# Reshaping a minibinder against an RNA 2',3'-cyclic phosphodiesterase

The starting design is a helical minibinder of 68 residues that lies across a helix and the neighbouring strands of its target, an RNA 2',3'-cyclic phosphodiesterase from an unclassified Lentisphaerota bacterium. All structures and effects on binding described here are a prediction model's plausible estimates, not measurements.

Target sequence: MRLFVAIAMPEEAQAALKRCRQELPRLRWTRPEQLHLTLGFIADLAAEKLPDLLAALGRVRRPPFVITFGESGWFPSARRPRVGWLGLVNTPELTALKGDIDGCLEAVGVPVEKRAFVPHLTFLRLQVGSAPPPNLALALATHCSPLAGKQCSVTDFRLMSSELHPDGAIHRQVAAFNLE

Starting design: MPRIRLGDEGIEELARALGLNPARVRRALEIVLNRRHSVDEKIAEWRKLLGPNPDSERRLRRIFEAAQ

The binder's N-terminal loop runs along the target's last strand, where binder Arg3, Arg5 and Gly7 form backbone hydrogen bonds with target Asn178, Ala176 and Val174. From the binder's first helix, Glu9 and Glu13 reach target Arg172. Binder Leu29, Leu33, Leu60 and Ile63 help cover the target helix that carries Pro51, Leu54 and Ala55.

Each mutant is made from, and compared with, the best design so far, called the current lead.

## 1. R3G

This substitution removes the side chain of binder Arg3, which forms a salt bridge with target Glu180, lies against target Arg61 and hydrogen-bonds to the target backbone at Gly58 and Val60.

The modelled interaction gets weaker. Gly3 keeps only the backbone bond to target Asn178, and binder Pro2 loses its own bond to that residue. The missing side-chain contacts and a more flexible loop probably both contribute.

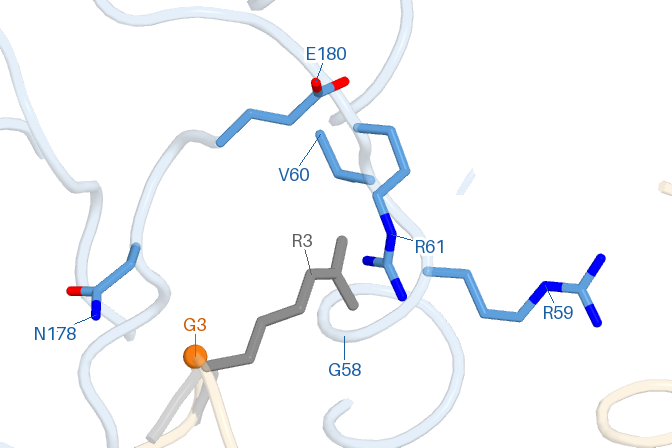
R3G near target Gly58, Val60, Arg61, Asn178 and Glu180, with the old side chain in gray, the new residue in orange and target residues in blue. Each close-up shows one of several predicted models, with close polar atoms joined by dashes; the text counts only contacts that most of the models share.

## 2. R5K/G10K/I11S/E13I

Binder Arg5 forms a salt bridge with target Asp156. In the first helix, Gly10 bonds to the backbone of target Gln173, Ile11 has no lasting contact, and Glu13 meets target Met1, Ser161 and Arg172.

The mutant comes out far behind in the prediction and cannot be placed reliably on the target. Lysine may crowd the close approach at position 10, or serine may destabilize the helix, but these effects cannot be separated.

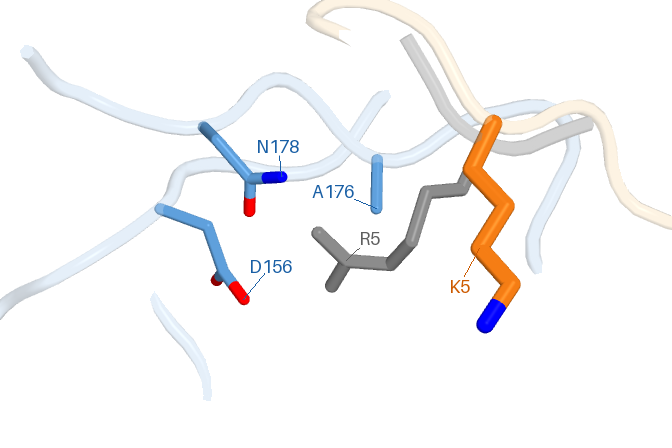
R5K beside target Asp156, Ala176 and Asn178.

## 3. R3Q/G10A/L29M/F64M

Binder Arg3 loses the charge that pairs with target Glu180, and Gly10 gains a methyl group beside target Gln173. Methionines replace Leu29, which rests on target Pro51 and Leu54, and Phe64, which rests on target Ala55.

The modelled interface deteriorates sharply, leaving no dependable binding position. Disturbing the strand and helix contacts together may be more than the design tolerates.

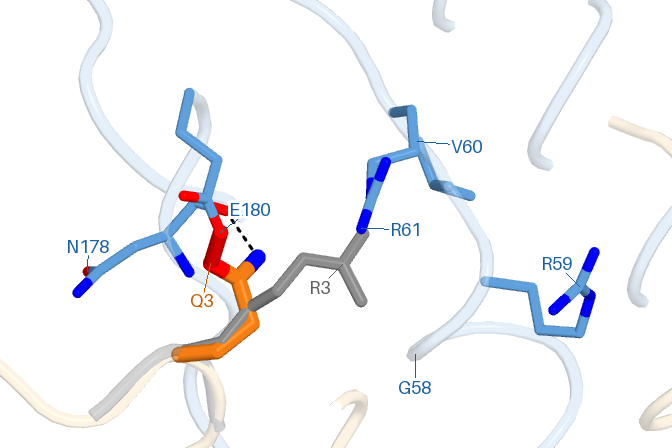
R3Q with target Gly58 to Arg61, Asn178 and Glu180.

## 4. R3I

A branched hydrocarbon replaces binder Arg3 in the loop, where it touches target Gly58, Val60, Arg61 and Glu180.

This mutant falls behind in the prediction. Like glycine, isoleucine retains only the backbone bond to target Asn178, which suggests that bulk alone cannot replace arginine's reach and polar contacts.

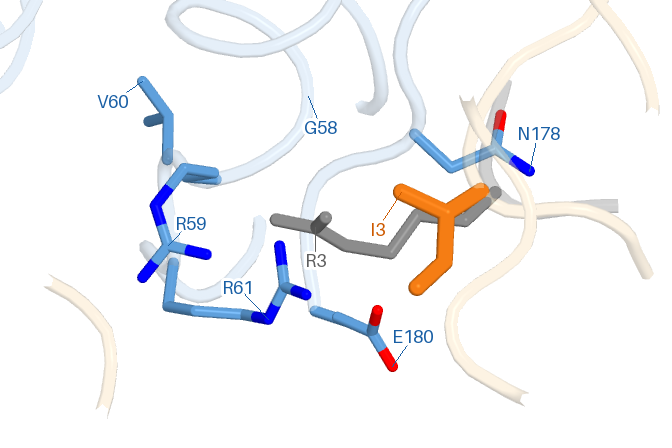
R3I near target Gly58 to Arg61, Asn178 and Glu180.

## 5. P2E

Binder Pro2, near the start of the loop, meets target Asn178 through a backbone hydrogen bond. Glutamate brings flexibility and a negative charge.

The modelled interaction is essentially unchanged, and the current lead stays. Glu2 makes the same bond, which apparently does not require proline.

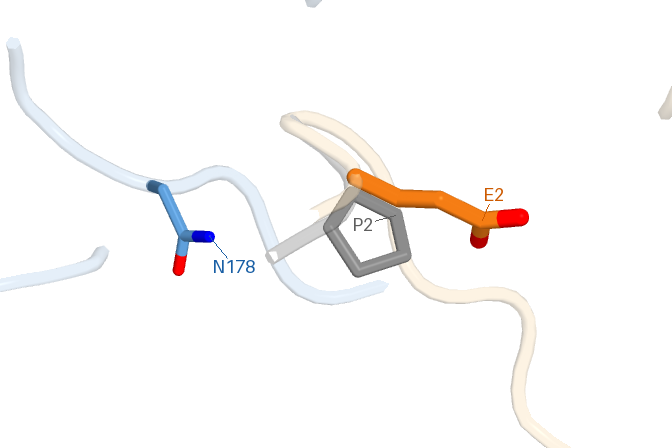
P2E beside target Asn178.

## 6. R3H

Histidine, with its compact polar ring, replaces binder Arg3 between target Glu180 and the backbone around target Gly58.

The two designs come out about level in the prediction, so arginine is kept. His3 hydrogen-bonds to target Arg61 and Glu180 and to the backbone of target Gly58 and Asn178. These bonds, beyond the means of a glycine or isoleucine side chain, probably compensate for the lost salt bridge.

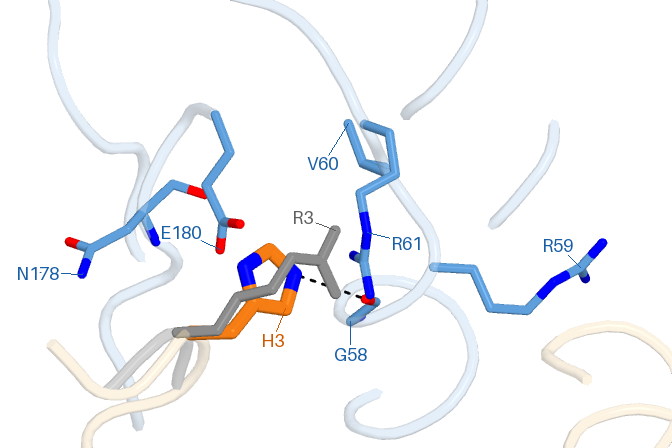
R3H among target Gly58, Arg61, Asn178 and Glu180.

## 7. R3F/I11D/L14M/F64V

Phenylalanine replaces binder Arg3, the partner of target Glu180, and aspartate replaces Ile11, which has no persistent target contact. Leu14, against target Ala47 and Leu50, becomes methionine, while Phe64, against target Ala55, becomes valine.

The modelled interaction gets much weaker, and no trustworthy placement emerges. Phenylalanine cannot supply the polar contacts of position 3, and a charge at position 11 might disrupt the binder's own packing, though neither is tested alone.

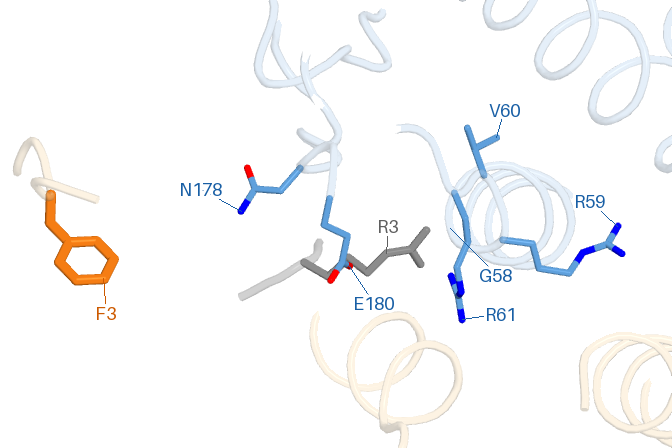
R3F, with the mutant laid onto the earlier design's pose, near target Gly58 to Arg61, Asn178 and Glu180.

## 8. M1N

The binder's first residue, Met1, only grazes target Asn178. Here it becomes asparagine.

The prediction shows no appreciable change, and the substitution is not carried forward. Asn1 does gain a hydrogen bond to target Asn178, but a bond at a mobile chain end, in competition with water, is probably worth little.

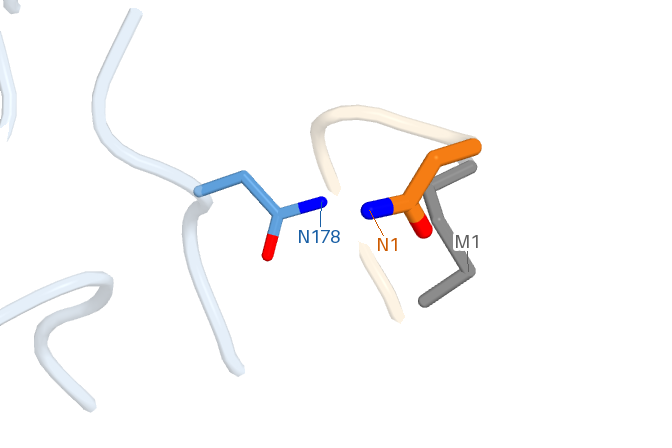
M1N next to target Asn178.

## 9. I4S/E9A/G10Y/R35H

Binder Ile4 nestles against target Gly58 and Phe177, Glu9 lies on target Arg172, and Gly10 bonds to target Gln173. Arg35, in a later loop, sits near the like charge of target Arg61.

With all of them replaced, the mutant lands far behind in the prediction, its position on the target uncertain. Any relief of charge repulsion is presumably outweighed by lost packing at position 4, crowding at position 10, or both.

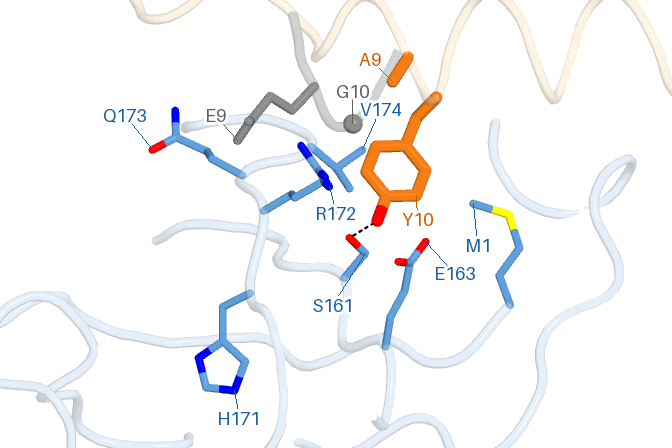
G10Y and E9A near target Ser161, Arg172, Gln173 and Val174.

## 10. R3A/L29F/L33K/A67L

Besides trimming binder Arg3 back from target Glu180, this mutant alters the face that covers the target helix. There Leu29 and Leu33 together contact target Pro51, Leu54 and Ala55, and Ala67 touches target Arg59.

The modelled interface deteriorates. Ala3 keeps only its backbone bond, and none of the other new residues holds a stable contact. The binder shifts, gaining some packing on target Pro51 and Ala175 but losing backbone bonds to target Gln173 and Val174. Lysine probably suits the nonpolar patch poorly, although the change at position 3 could also explain the decline.

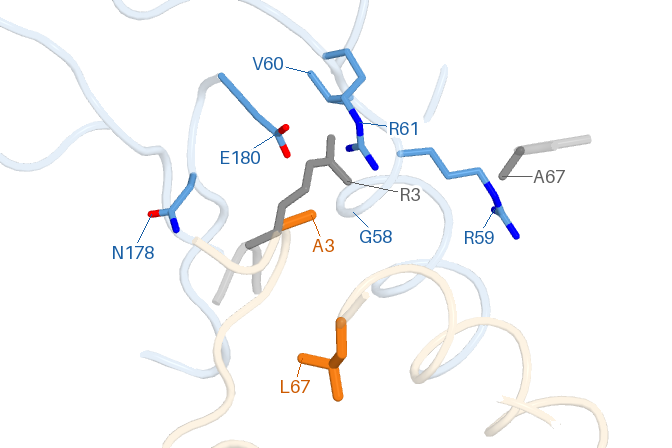
R3A and A67L with target Gly58 to Arg61, Asn178 and Glu180.

## 11. L6K

Binder Leu6, in the N-terminal loop, makes only glancing contact with target Val174 and Ala175. Lysine puts a positive charge there.

The modelled interaction becomes far weaker, with no reliable arrangement of the complex. Leucine's sparse contacts do not explain so large an effect. It may occupy a sheltered space where a charge is costly to bury.

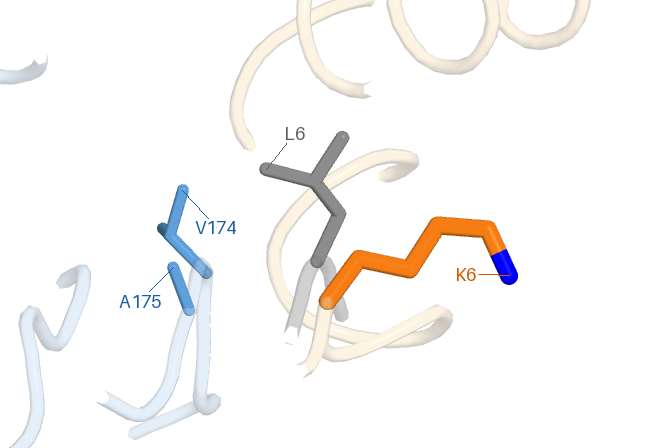
L6K beside target Val174 and Ala175.

## 12. E13L

In the first helix, binder Glu13 forms a salt bridge with target Arg172, hydrogen-bonds to target Ser161 and touches target Met1. Leucine is similar in size but nonpolar.

The modelled interface improves greatly, and this mutant becomes the current lead. Leu13 settles against target Met1, Leu50 and Val174, a hydrophobic patch that probably suits it better than a carboxylate. The binder shifts so that Glu9 takes over the bond to target Ser161 and Leu6 reaches target Leu54. These gains apparently outweigh the loss of the bonds from Arg3 to target Gly58 and Val60, and from Gly10 to target Gln173.

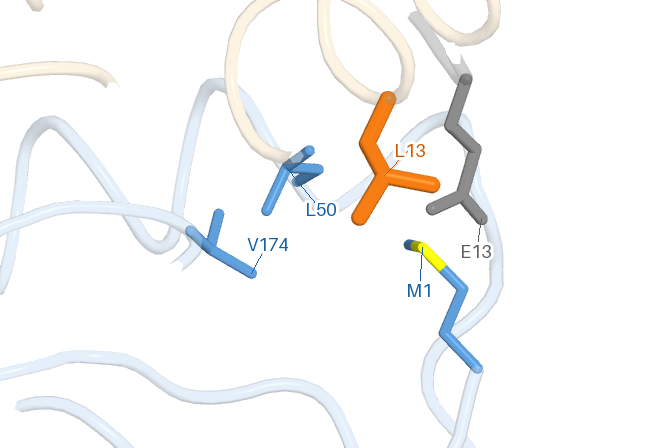
E13L, with the old binder laid onto the new pose, against target Met1, Leu50 and Val174.

## 13. R3N/L6T/E9D/L13Q

In the new lead, binder Arg3 pairs with target Glu180, Leu6 touches target Leu54, Glu9 bonds to target Ser161, and Leu13 covers the hydrophobic patch. Both leucines now become polar, and the other side chains shorten.

The mutant comes out far behind in the prediction. The binder moves, and Gln13 lies toward target Ser161, Glu163 and Arg172, away from the patch. Asn3 lacks the salt bridge, Thr6 hardly reaches the target, and Asp9 makes no bond to Ser161. Lost hydrophobic packing is a likely contributor.

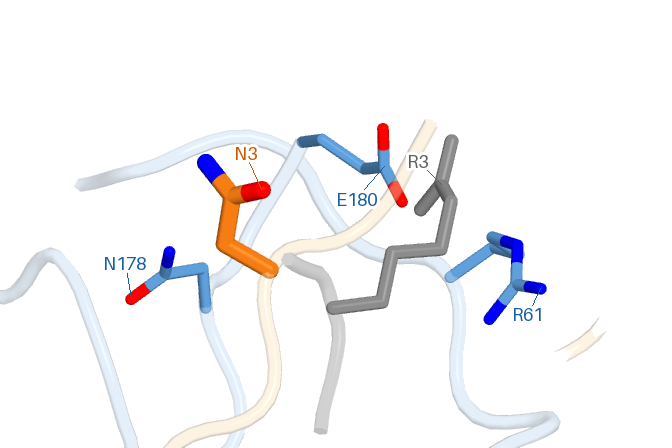
R3N near target Arg61, Asn178 and Glu180.

## 14. R5K/G7N/I63Q/Q68D

Binder Arg5 engages target Asp156, Ala176 and Asn178, and Gly7 pairs with the backbone of target Val174. Ile63, in the fourth helix, covers target Pro51, Leu54 and Ala55, while the terminal Gln68 has a backbone hydrogen bond with target Arg61.

A large deterioration of the modelled interface follows, along with a shift in position. Lys5 keeps only its backbone bond, Gln63 moves to target Asp52 and Arg59, and Asp68 disengages. Asn7 adds contact with target Gln173, seemingly too little to offset the lost salt bridge and nonpolar packing.

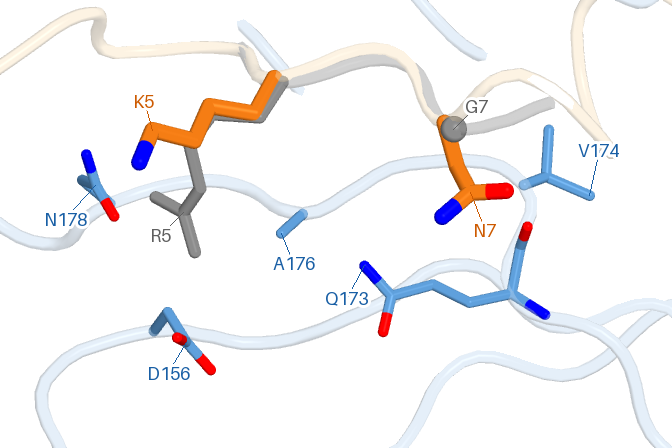
R5K and G7N with target Asp156, Gln173, Val174, Ala176 and Asn178.

## 15. R5S/G10L/A17W/R59H

Serine replaces binder Arg5, the partner of target Asp156, and leucine replaces Gly10, which skims target Gln173 and Val174. Binder Ala17 and Arg59, both against target Pro51, become tryptophan and histidine.

The modelled interaction weakens greatly, and the binder finds no well-defined position. Large side chains at positions 10 and 17 might hold the first helix off the target while the loop loses an anchor, but no single cause is established.

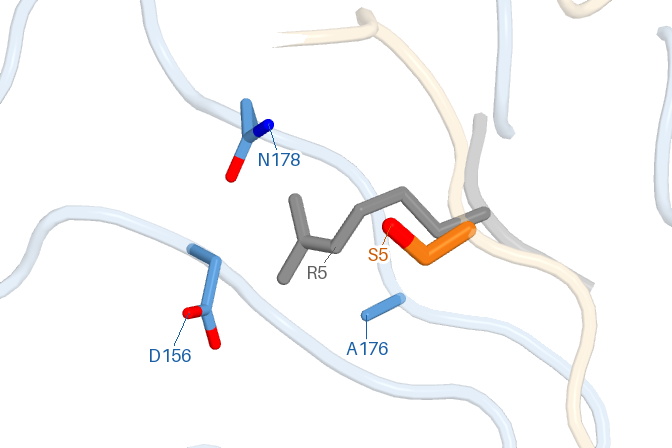
R5S beside target Asp156, Ala176 and Asn178.

## 16. E9Y/A17G/R59H/R62N

Binder Glu9 bonds to target Ser161 and lies against target Arg172 and Val174. Binder Ala17 and Arg59 touch target Pro51, and Arg62, in the fourth helix, forms a salt bridge with target Asp52.

This mutant comes out ahead in the prediction and becomes the current lead. Tyr9 preserves glutamate's contacts and also presses against target Ser161. His59 stays on target Pro51 and hydrogen-bonds to Asp52, whereas Gly17 and Asn62 make only faint contact. Elsewhere, binder Leu14 gains target Leu54, Leu6 moves to target Ala175, and Gly7 loses its backbone bond. Tyrosine's broader surface and histidine's new bond are plausible gains, but the credit belongs to the set.

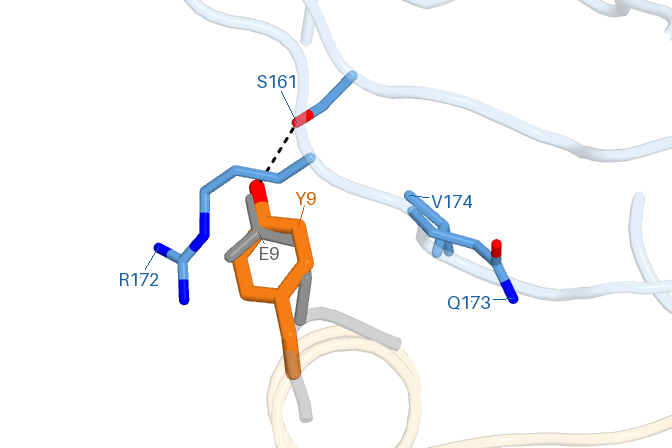
E9Y among target Ser161, Arg172, Gln173 and Val174.

## 17. R61Q

The binder's own Arg61, in the fourth helix, has no sustained contact with the target. Glutamine removes its charge.

The modelled interaction gets far weaker. Gln61 likewise stays clear of the target, and binder Gln68 loses its backbone hydrogen bond with target Arg61. That loss hardly explains the size of the effect, so the arginine may help hold the binder's C-terminal region in shape.

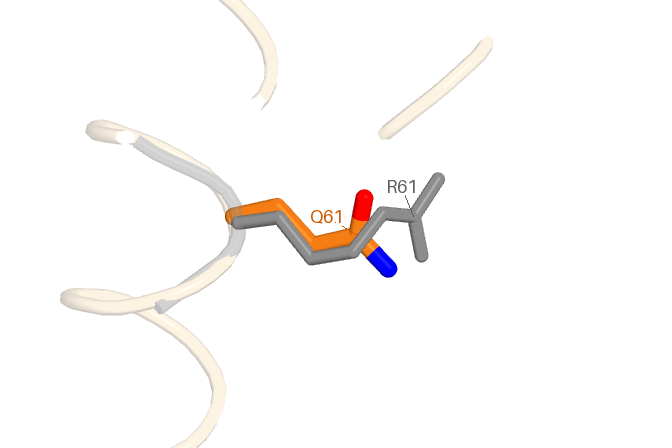
R61Q on the binder, with no target residue close enough to be drawn.

## 18. H37L

Binder His37 sits in a loop and does not consistently touch the target. Leucine makes the position nonpolar.

The modelled interface is about as good as before, and the current lead stands. Leu37 also finds no target partner, which probably explains the indifference.

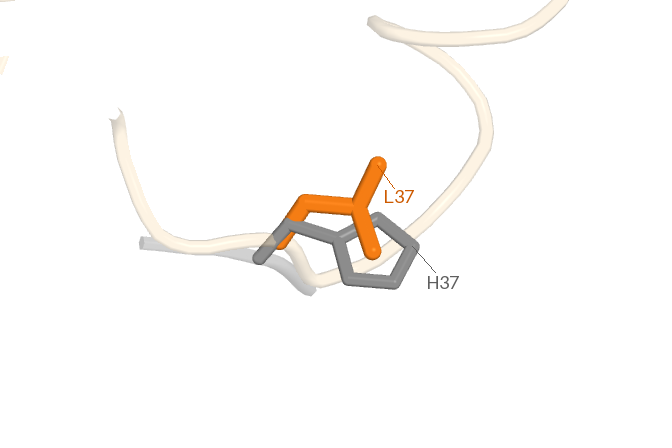
H37L on the binder, with no target residue near enough to show.

## The final design and what the target favors

The best design is mutant 16, which carries E9Y/L13 from successive rounds and, in full, differs from the start by E9Y/E13L/A17G/R59H/R62N. It comes out far ahead of the starting design in the prediction, with a confidently modelled interface.

Final design: MPRIRLGDYGIELLARGLGLNPARVRRALEIVLNRRHSVDEKIAEWRKLLGPNPDSERHLRNIFEAAQ

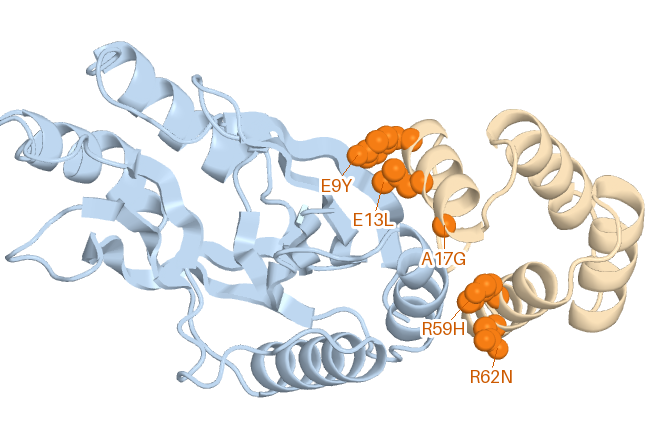
The whole final complex, with the target in pale blue, the binder in pale orange and the side chains that differ from the start as orange spheres.

The predictions favor a binder loop that pairs with the target backbone at Ala176 and Asn178. Position 3 does best with a polar side chain that reaches target Glu180: arginine or, in the starting design, histidine. Ile4 supplies packing on target Phe177, Arg5 a salt bridge to target Asp156, and Leu6 a nonpolar contact with target Ala175.

In the first helix, the clearest predicted preference is for leucine over glutamate at position 13, against target Met1 and Val174. Binder Leu14, Leu18 and Ile63 provide hydrophobic cover around target Pro51 and Leu54. Tyr9 and His59 combine packing with hydrogen bonds to target Ser161 and Asp52, though their benefit is seen only within a group.

The predictions argue against glycine or isoleucine at binder position 3, lysine at position 6, and glutamine in place of binder Arg61, despite its lack of direct contact. Replacing Arg5, enlarging Gly10 and making Ile11 polar also look risky, although that evidence comes only from mutants with several substitutions.